The surface this binder covers on its target, a flavodoxin-like fold domain-containing protein from an unclassified Rhodopirellula, is a largely nonpolar stretch of β-strands and flanking helices, with charged residues at its rim. The binder, a 63-residue miniprotein, lays a helix across this surface and pairs its second strand with a target strand.

Target sequence: MISSNRRPNEVKSYSTLAGIPFYNFGMPSGFKAYVDQIVRVGRTFDFHPDDPDSAYTPLVRGKRLIAVISRGDGGYGPGGRNEPLNHLDPHLRTVFSFIGVEQVEIVAAENDEHGGTALADSLDSARRRLLRLAGGRSVCRSEHG

Starting binder sequence: MRFRPKRYPDEKKRLFLLMFNLFEEFAELLLELPPNVEAVEFIFFPGDEENPEERFYILIYRT

The two are predicted to dock like this:
């Protein structure tokens, strides 16, 4: 049973799964329009002009964004050959952190234009990463001596 | 027979489909695997008929 219930006396922690294709090094225009609609004074952040040290306060208490991204070429991740050309992932991190999301996880399937083993390996890595993220293992990671 | 690369009006469509298939696989995992995830809102932006490649998907959920 999937239903949406909200209890007013509980602190809610929401997560977002976003599917975003990587076009022209940045956000697709439709996704940017969505971002512009959700990043608003009084809805996802407050503005305090008389407090210069804390002028903006996030209003969204999101636990995670998981962004599932497809890319034609590859090497856009950390340390990759095309990382300096990636204007999507840093933009996502900035916007969602600004409105209060605690963790941004980027999962990309790359190399679609290359196909073959390059694409297949990227898909396999993406699927494994998503399985780990779906597994809810955060409660078990505190046991280190 | 080897093509030169097609002029893909469909290149963005392929990227959209790759993204959607992966998104859908993960959304199914979230909704079906314990611990219980509650779907709060599902949003799709269909683009417009002239720019269908601008489509994207959002699932808001709570654990």
């Amino acid at each position: 049973m999937i239903s949406s219930n909200r209890r007013p006396n509980e602190v809610k922690s929401y997560s977002t799964l976003a599917g975003i294709p990587f076009y022209n090094f940045g956000m697709p225009s439709g996704f940017k329009a969505y971002v512009d609609q959700i990043v608003r004074v009084g809805r996802t952040f407050d503005f305090h002009p008389d407090d210069p040290d804390s002028a903006y306060t996030p209003l969204v208490r999101g636990k995670r964004l998981i962004a599932v991204i497809s890319r034609g070429d590859g090497g856009y991740g950390p340390g990759g050959r095309n990382e300096p050309l990636n204007h999507l992932d840093p933009h996502l991190r900035t916007v969602f952190s600004f409105i209060g999301v605690e963790q941004v996880e980027i999962v990309a399937a790359e190399n679609d234009e290359h196909g073959g083993t390059a694409l297949a390996d990227s898909l396999d890595s993406a699927r494994r990463r998503l399985l780990r993220l779906a597994g809810g293992r955060s409660v078990c990671r505190s046991e280190h001596g | 027979m080897r093509f030169r690369p097609k002029r893909y009006p469909d290149e963005k469509k392929r990227l959209f489909l790759l993204m959607f298939n992966l998104f859908e696989e993960f959304a199914e995992l979230l909704l079906e695997l314990p611990p219980n995830v509650e779907a709060v809102e599902f949003i799709f932006f269909p683009g417009d008929e002239e720019n269908p490649e601008e489509r994207f998907y959002i699932l808001i959920y709570r654990t």

All structures and changes in binding described here are computed predictions, unconfirmed by measurement. Substitutions are always in the binder, and each variant is made from and compared with the parent sequence, the best design up to that point.

Does M19S/I60M confer improved recognition of the target?

Prediction: No, recognition worsens greatly. In the parent, the binder's helical Met19 lies against target Gly19 and Ile20, and its strand residue Ile60 against target Tyr14. Serine offers little nonpolar surface, and methionine is less inclined than isoleucine to form a strand. Either could matter, but the variant cannot be placed reliably, so its contacts are unknown.

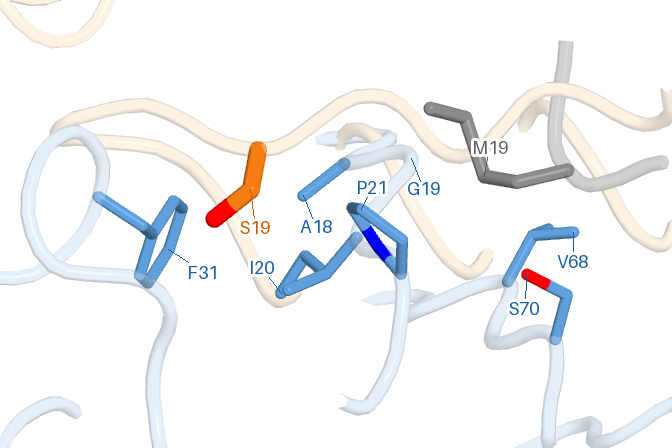
M19S, with the variant laid onto the earlier design's pose near target Gly19 and Ile20, shows the old side chain in gray, the new in orange and target residues in blue. Throughout, dashed lines are the polar contacts of just the one model drawn; the text counts only contacts that most of the models share.

Does the R55A/L59V variant bind the target more tightly than the parent sequence does?

Prediction: No, less tightly. Binder loop position 55 only grazes target Pro21, as either arginine or alanine. On the second strand, Val59 keeps the backbone hydrogen bond to target Leu17 but loses leucine's side-chain contact with it, and binder Ile58 leaves target Thr16. Valine's shorter reach is the likelier cause.

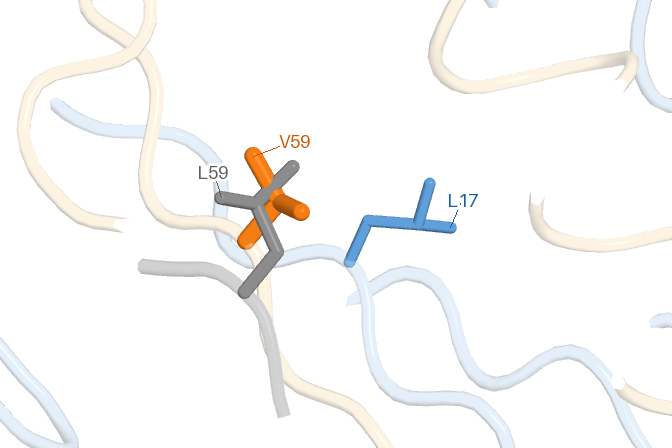
L59V is shown beside target Leu17.

Does N21K/P34H weaken the interaction between the binder and the target?

Prediction: No, the interaction tightens, and this variant becomes the parent sequence. Neither original residue has a persistent target contact. In the loop after the binder's helix, His34 now hydrogen-bonds to the backbone of target Ala134, something proline cannot do. That bond may account for the gain, since helical Lys21 brings a positive charge near target Arg127 and binder Ile58 loses target Thr16, but the two substitutions are not tested separately.

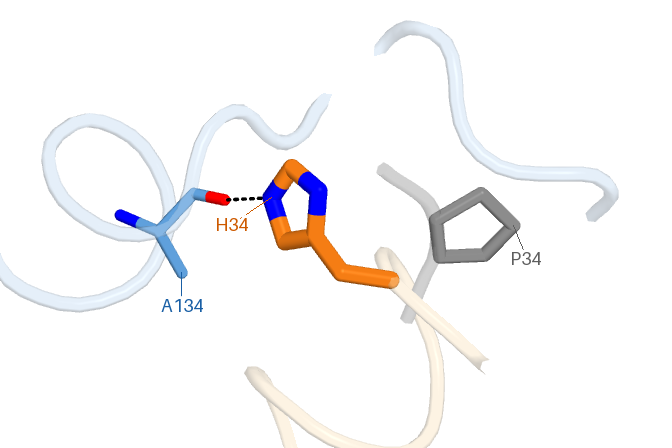
P34H is shown beside target Ala134.

Does L15I/L18R improve recognition of the target?

Prediction: No, recognition is far poorer. Both leucines belong to the binder's helix. Leu15 nestles against target Tyr23, Ser70, Arg71, Gly72 and Asp112, with a backbone hydrogen bond to Ser70, while Leu18 meets target Ser70, Ala109, Asp112 and Leu123. The variant has no dependable placement. Branching near the backbone at 15, or a charge in the partly nonpolar site at 18, could be responsible.

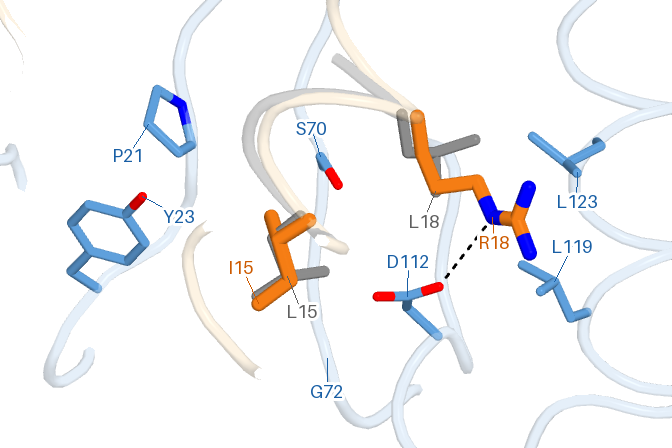
L15I and L18R are shown near target Tyr23, Ser70, Asp112 and Leu123.

Does the F16L/L29M variant hold the target more tightly than its parent does?

Prediction: Yes, more tightly, so both substitutions join N21K/P34H in the parent sequence. Binder helix position 16 brushes target Tyr23 and Ser70 before and after, losing only a faint touch on Pro21. Farther along the helix, Leu29 contacts target Leu131 and Ala134, whereas Met29 contacts Leu130 and Leu131. Flexible methionine may fit these leucines better, though F16L could also contribute.

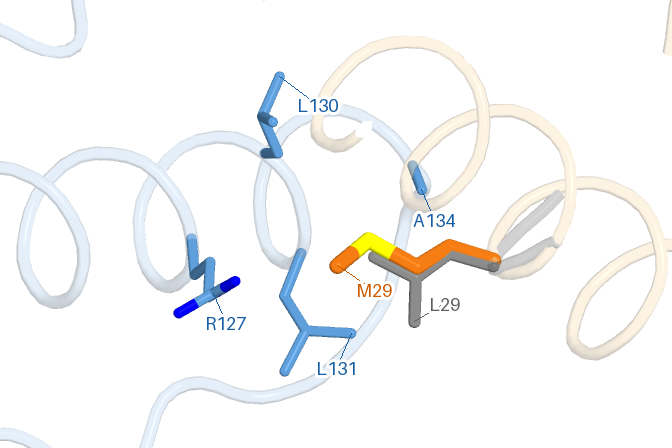
L29M is shown among target Leu130, Leu131 and Ala134.

Does L15I/L18R weaken the interaction when made in this new parent?

Prediction: Yes, it weakens it greatly. The binder settles in a different position. Its Ile15 keeps target Ser70 and Asp112 but loses Tyr23, Arg71, Gly72 and the hydrogen bond. Its Arg18 retains only target Leu123 and forms no salt bridge with Asp112. Both replacements appear to fit less well than leucine.

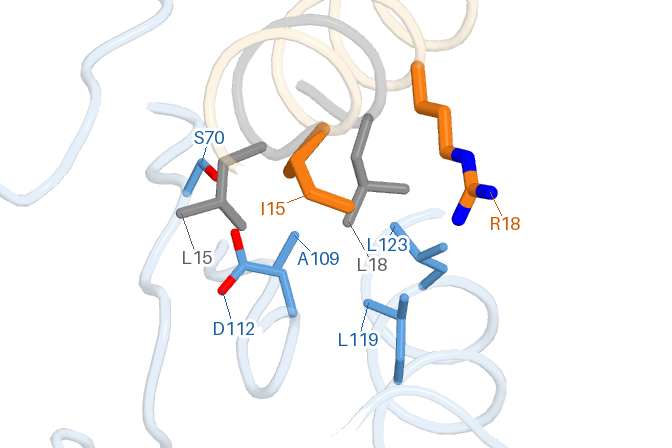
L15I and L18R are shown near target Ser70, Asp112 and Leu123, with the old binder laid onto the new pose.

Does K12R/L15I confer better recognition of the target?

Prediction: No, recognition worsens sharply. Early in the binder's helix, Arg12 still rests against target Tyr23 but lacks the backbone hydrogen bond seen with lysine. Ile15 keeps target Ser70 and gains Pro21, yet loses Tyr23, Arg71, Gly72 and Asp112. Binder Glu54 also loses its hydrogen bond to target Ser29. Isoleucine's shape again seems poorly matched to this site.

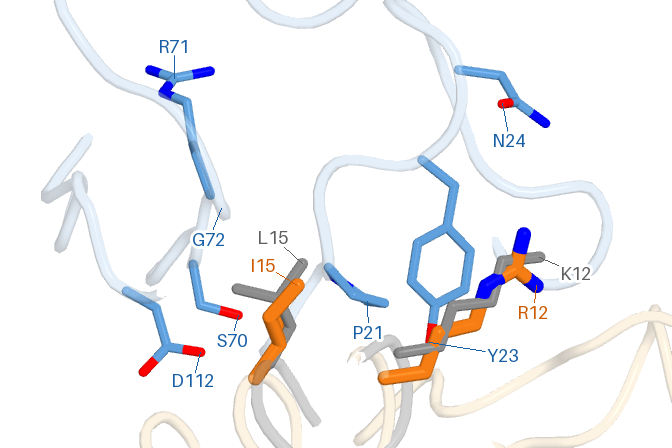
L15I and K12R are shown near target Pro21, Tyr23, Ser70 and Asp112.

Does the K12R/Y57F variant bind more tightly than the parent sequence?

Prediction: No, much less tightly. Binder Arg12 again touches target Tyr23 without the hydrogen bond. On the second strand, Phe57 loses tyrosine's backbone pairing with target Gly19 and only skims target Ser3. Binder Glu53 and Glu54 lose their hydrogen bonds to target Tyr23 and Ser29. The pairing at 57 does not use the hydroxyl, so its removal offers no direct explanation.

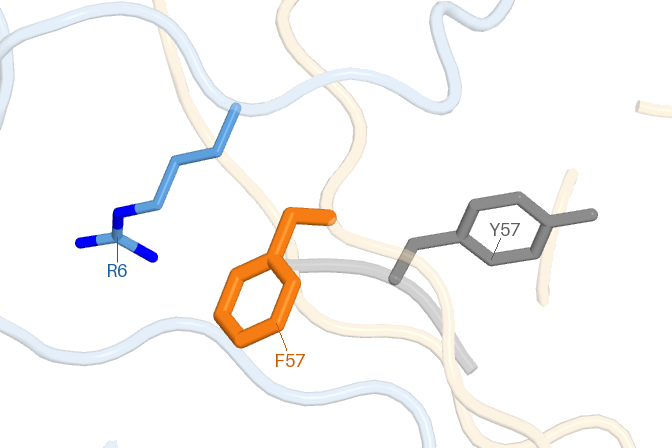
Y57F is shown near target Arg6, with the old binder laid onto the new pose.

Does L22I/L30T loosen the binder's hold on the target?

Prediction: Yes, considerably. Binder Leu22 sits among target Val68, Leu123 and Leu130, and isoleucine no longer reaches Leu130. Binder Leu30 covers target Ala134, which the smaller, polar threonine hardly meets. Binder Leu18 also loses target Leu123. Both new residues are β-branched, which may suit the binder's helix poorly.

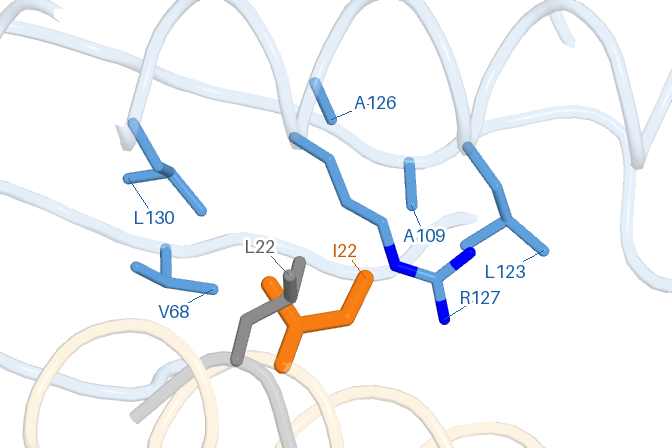
L22I is shown among target Val68, Leu123 and Leu130.

Does L22I/L33I confer improved recognition of the target?

Prediction: No, recognition declines steeply. At the end of the binder's helix, Ile33 preserves leucine's contacts with target Ala134 and Gly135. Binder Ile22 again misses target Leu130, and neighbouring Leu18 loses target Ala109 and Leu123. The recurring losses point toward L22I, though it is never tested alone.

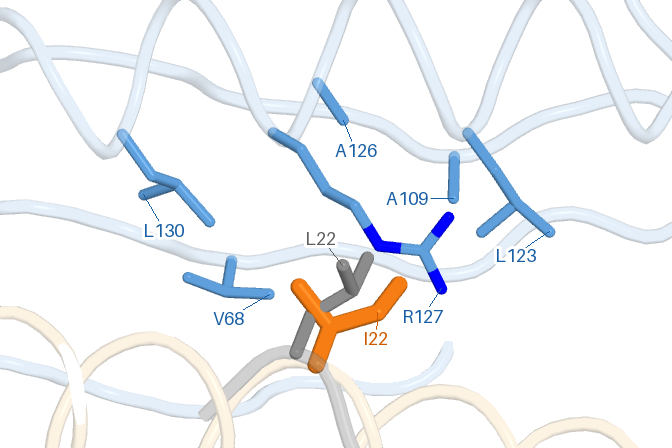
L22I is shown with target Val68, Ala109, Leu123 and Leu130.

Does the L15I/L33V variant bind the target more tightly than its parent?

Prediction: No, far less tightly. Of leucine's target partners, binder Ile15 retains only Ser70, including the hydrogen bond. The shorter Val33 keeps target Gly135 but loses Ala134. With contacts thinned at both ends of its helix, the binder moves, and its Phe23 and Phe26 lose target Leu17 and Leu133, respectively.

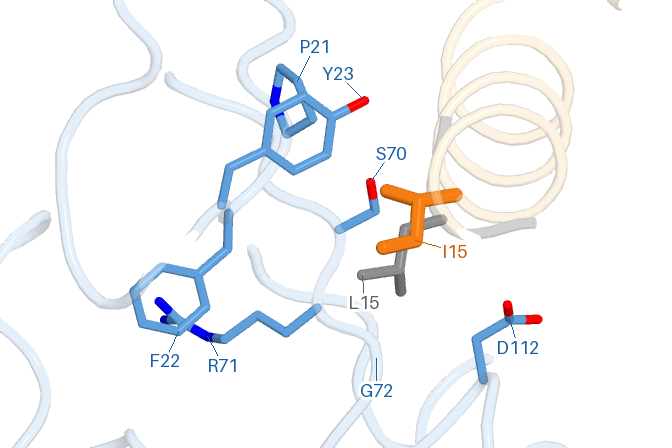
L15I is shown near target Tyr23, Ser70 and Asp112.

Does L33F/L59V weaken the interaction with the target?

Prediction: Yes, the interaction weakens. Binder Phe33 keeps target Ala134 and Gly135 and adds Leu131. Binder Val59 again pairs with the backbone of target Leu17 without engaging its side chain, although binder Tyr61 now touches that residue. The added aromatic contacts may not make up for the shorter side chain at 59.

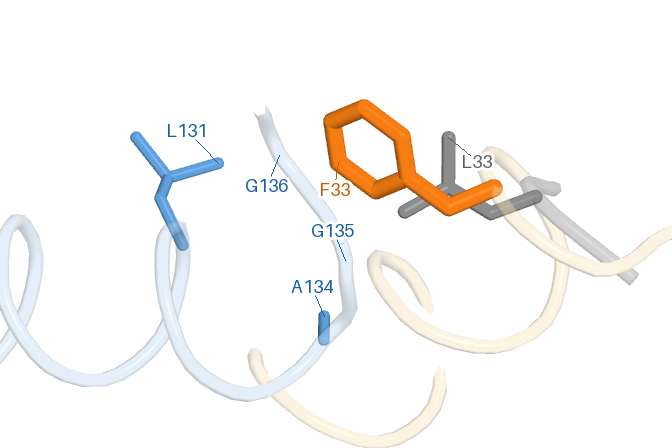
L33F is shown near target Leu131, Ala134 and Gly135.

Does E54S/R62I improve recognition of the target?

Prediction: No, recognition is much worse. The binder's loop residue Glu54 leans on target Tyr23 and hydrogen-bonds to target Ser29, whereas serine holds no lasting contact. At the end of the second strand, Arg62 lies against target Tyr14, which isoleucine scarcely reaches. Binder Glu53 and Ile60 also lose their links to target Tyr23 and Tyr14, respectively. Side-chain length may matter at both sites.

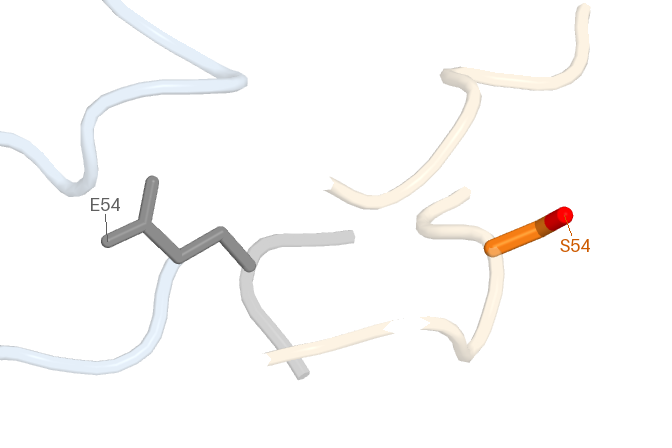
E54S is shown with the old binder laid onto the new pose and no target residue close enough to be drawn.

Does the L16I/E25V variant bind more tightly than the parent sequence does?

Prediction: No, much less tightly. Binder position 16 remains peripheral, just brushing target Tyr23. Mid-helix, Val25 cannot replace the salt bridge between binder Glu25 and target Arg127. The binder repositions, and its Phe23 loses target Leu17 and Ala18. The missing charge pair is a plausible cause, as is added β-branching in the helix.

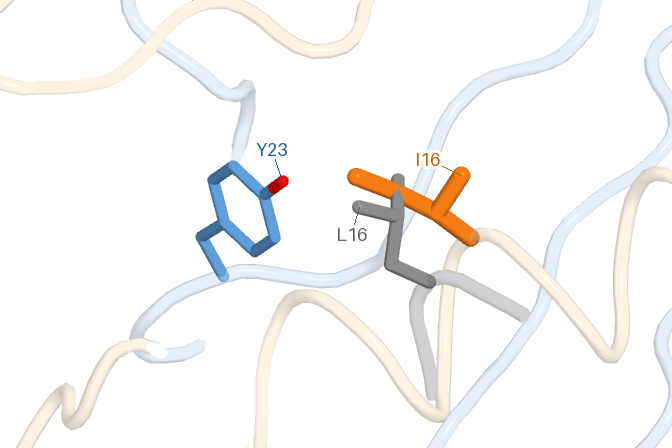
L16I is shown near target Tyr23.

Does F23H/R55S weaken the interaction between binder and target?

Prediction: Yes, greatly. The binder's helical Phe23 spreads over target Leu17, Ala18 and Gly19, but histidine contacts only Leu17. Binder Ser55 grazes target Pro21 much as arginine does. The smaller, more polar ring is the likelier problem on this nonpolar strand.

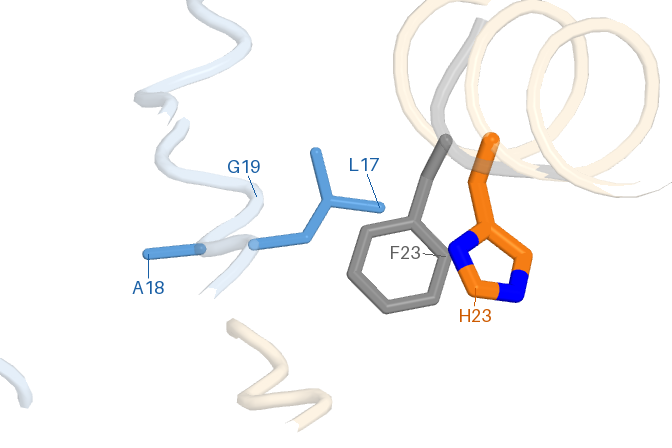
F23H is shown over target Leu17, Ala18 and Gly19.

Does L59F/R62D confer improved recognition of the target?

Prediction: No, recognition worsens markedly. Binder Phe59 touches target Leu17 but loses the backbone hydrogen bond, and binder Asp62 contacts target Val11 instead of Tyr14. The binder is displaced, breaking the hydrogen bonds from its Glu53 and Glu54 to target Tyr23 and Ser29. Extra bulk at 59 or the reversed charge at 62 may upset the strand pairing.

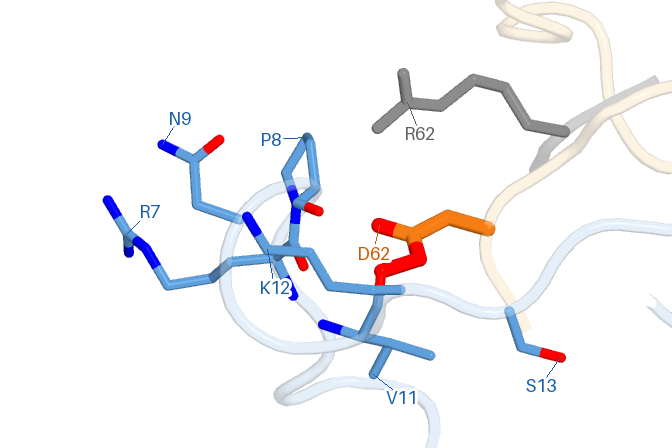
R62D is shown near target Val11, Lys12 and Ser13, with the old binder laid onto the new pose.

Does the K12R/F23W variant bind the target more tightly than the parent does?

Prediction: No, less tightly. Binder Arg12 here keeps both lysine's contact and its hydrogen bond with target Tyr23, and adds a hydrogen bond to target Asn24. Binder Trp23 covers target Leu17, Ala18 and Gly19 as phenylalanine does, and also hydrogen-bonds to the Leu17 backbone. These contacts do not explain the decline.

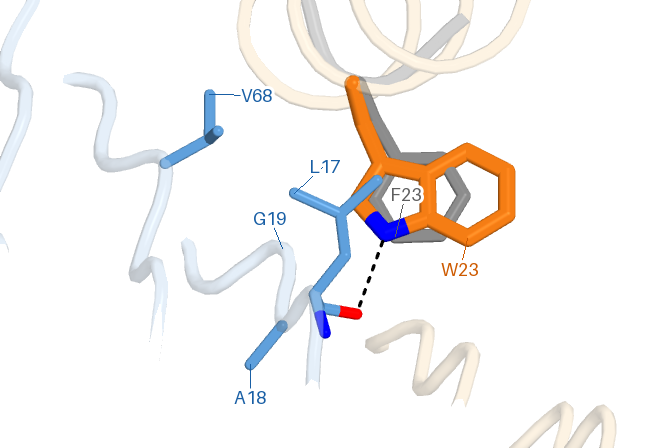
F23W is shown over target Leu17, Ala18 and Gly19.

Does F26V/L33F weaken the binder's interaction with the target?

Prediction: Yes, severely. The binder's helical Phe26 fills a hollow lined by target Leu17, Ile66, Leu130, Leu133 and Ala134. Valine keeps Leu17 and Leu130 and gains Val68, but loses the rest, while binder Phe33 touches only target Ala134. The complex rearranges so that binder Glu41 and Ile43 pair with the backbone of target Leu17. An underfilled hollow may permit this change.

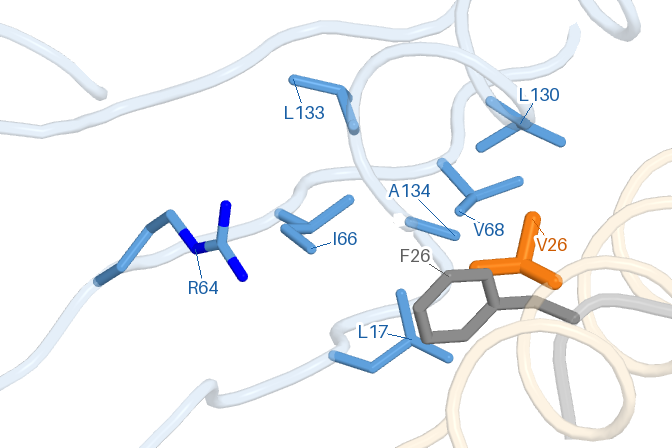
F26V is shown among target Leu17, Ile66, Leu130, Leu133 and Ala134.

The best design overall carries F16L/N21K/L29M/P34H. It is predicted to bind far better than the starting sequence, and its interface is modelled with confidence.

Final binder sequence: MRFRPKRYPDEKKRLLLLMFKLFEEFAEMLLELHPNVEAVEFIFFPGDEENPEERFYILIYRT

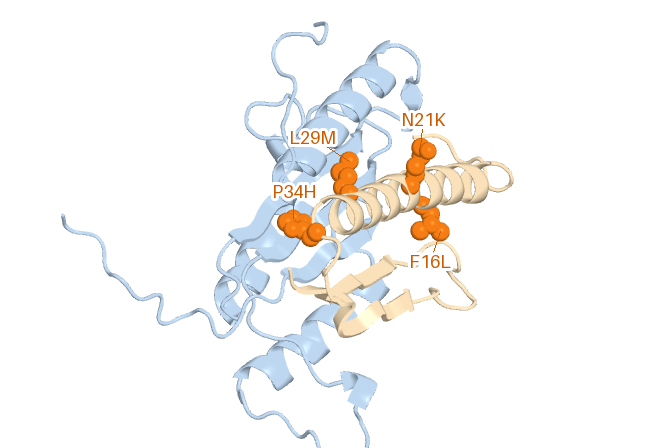
The whole final complex shows the target in pale blue, the binder in pale orange and the side chains that differ from the start as orange spheres.

For this target, the predictions favor a binder helix with a well-fitted nonpolar face, although paired substitutions leave each position's role an inference. That face has Leu15 and Leu18 near target Ser70 and Asp112, Met19 and Phe23 over the target strand, and Leu22 and Phe26 against target Leu130 and its neighbours. Toward the helix end, the favored residues are methionine at 29, leucine at 30 and 33, and a hydrogen-bonding histidine at 34.

The predictions also favor backbone pairing of binder Tyr57, Leu59 and Tyr61 with target Gly19, Leu17 and Ser15, with binder Ile60 and Arg62 against target Tyr14. At the rim they favor long polar side chains: binder Lys12 by target Tyr23, Glu25 opposite target Arg127, and Glu54 reaching target Ser29. They disfavor replacing interface leucines with β-branched residues, putting small or polar side chains on the nonpolar face, and disturbing the strand pairing. Larger side chains that add contacts, as at binder positions 12, 23 and 33, bring no predicted gain in the combinations tried.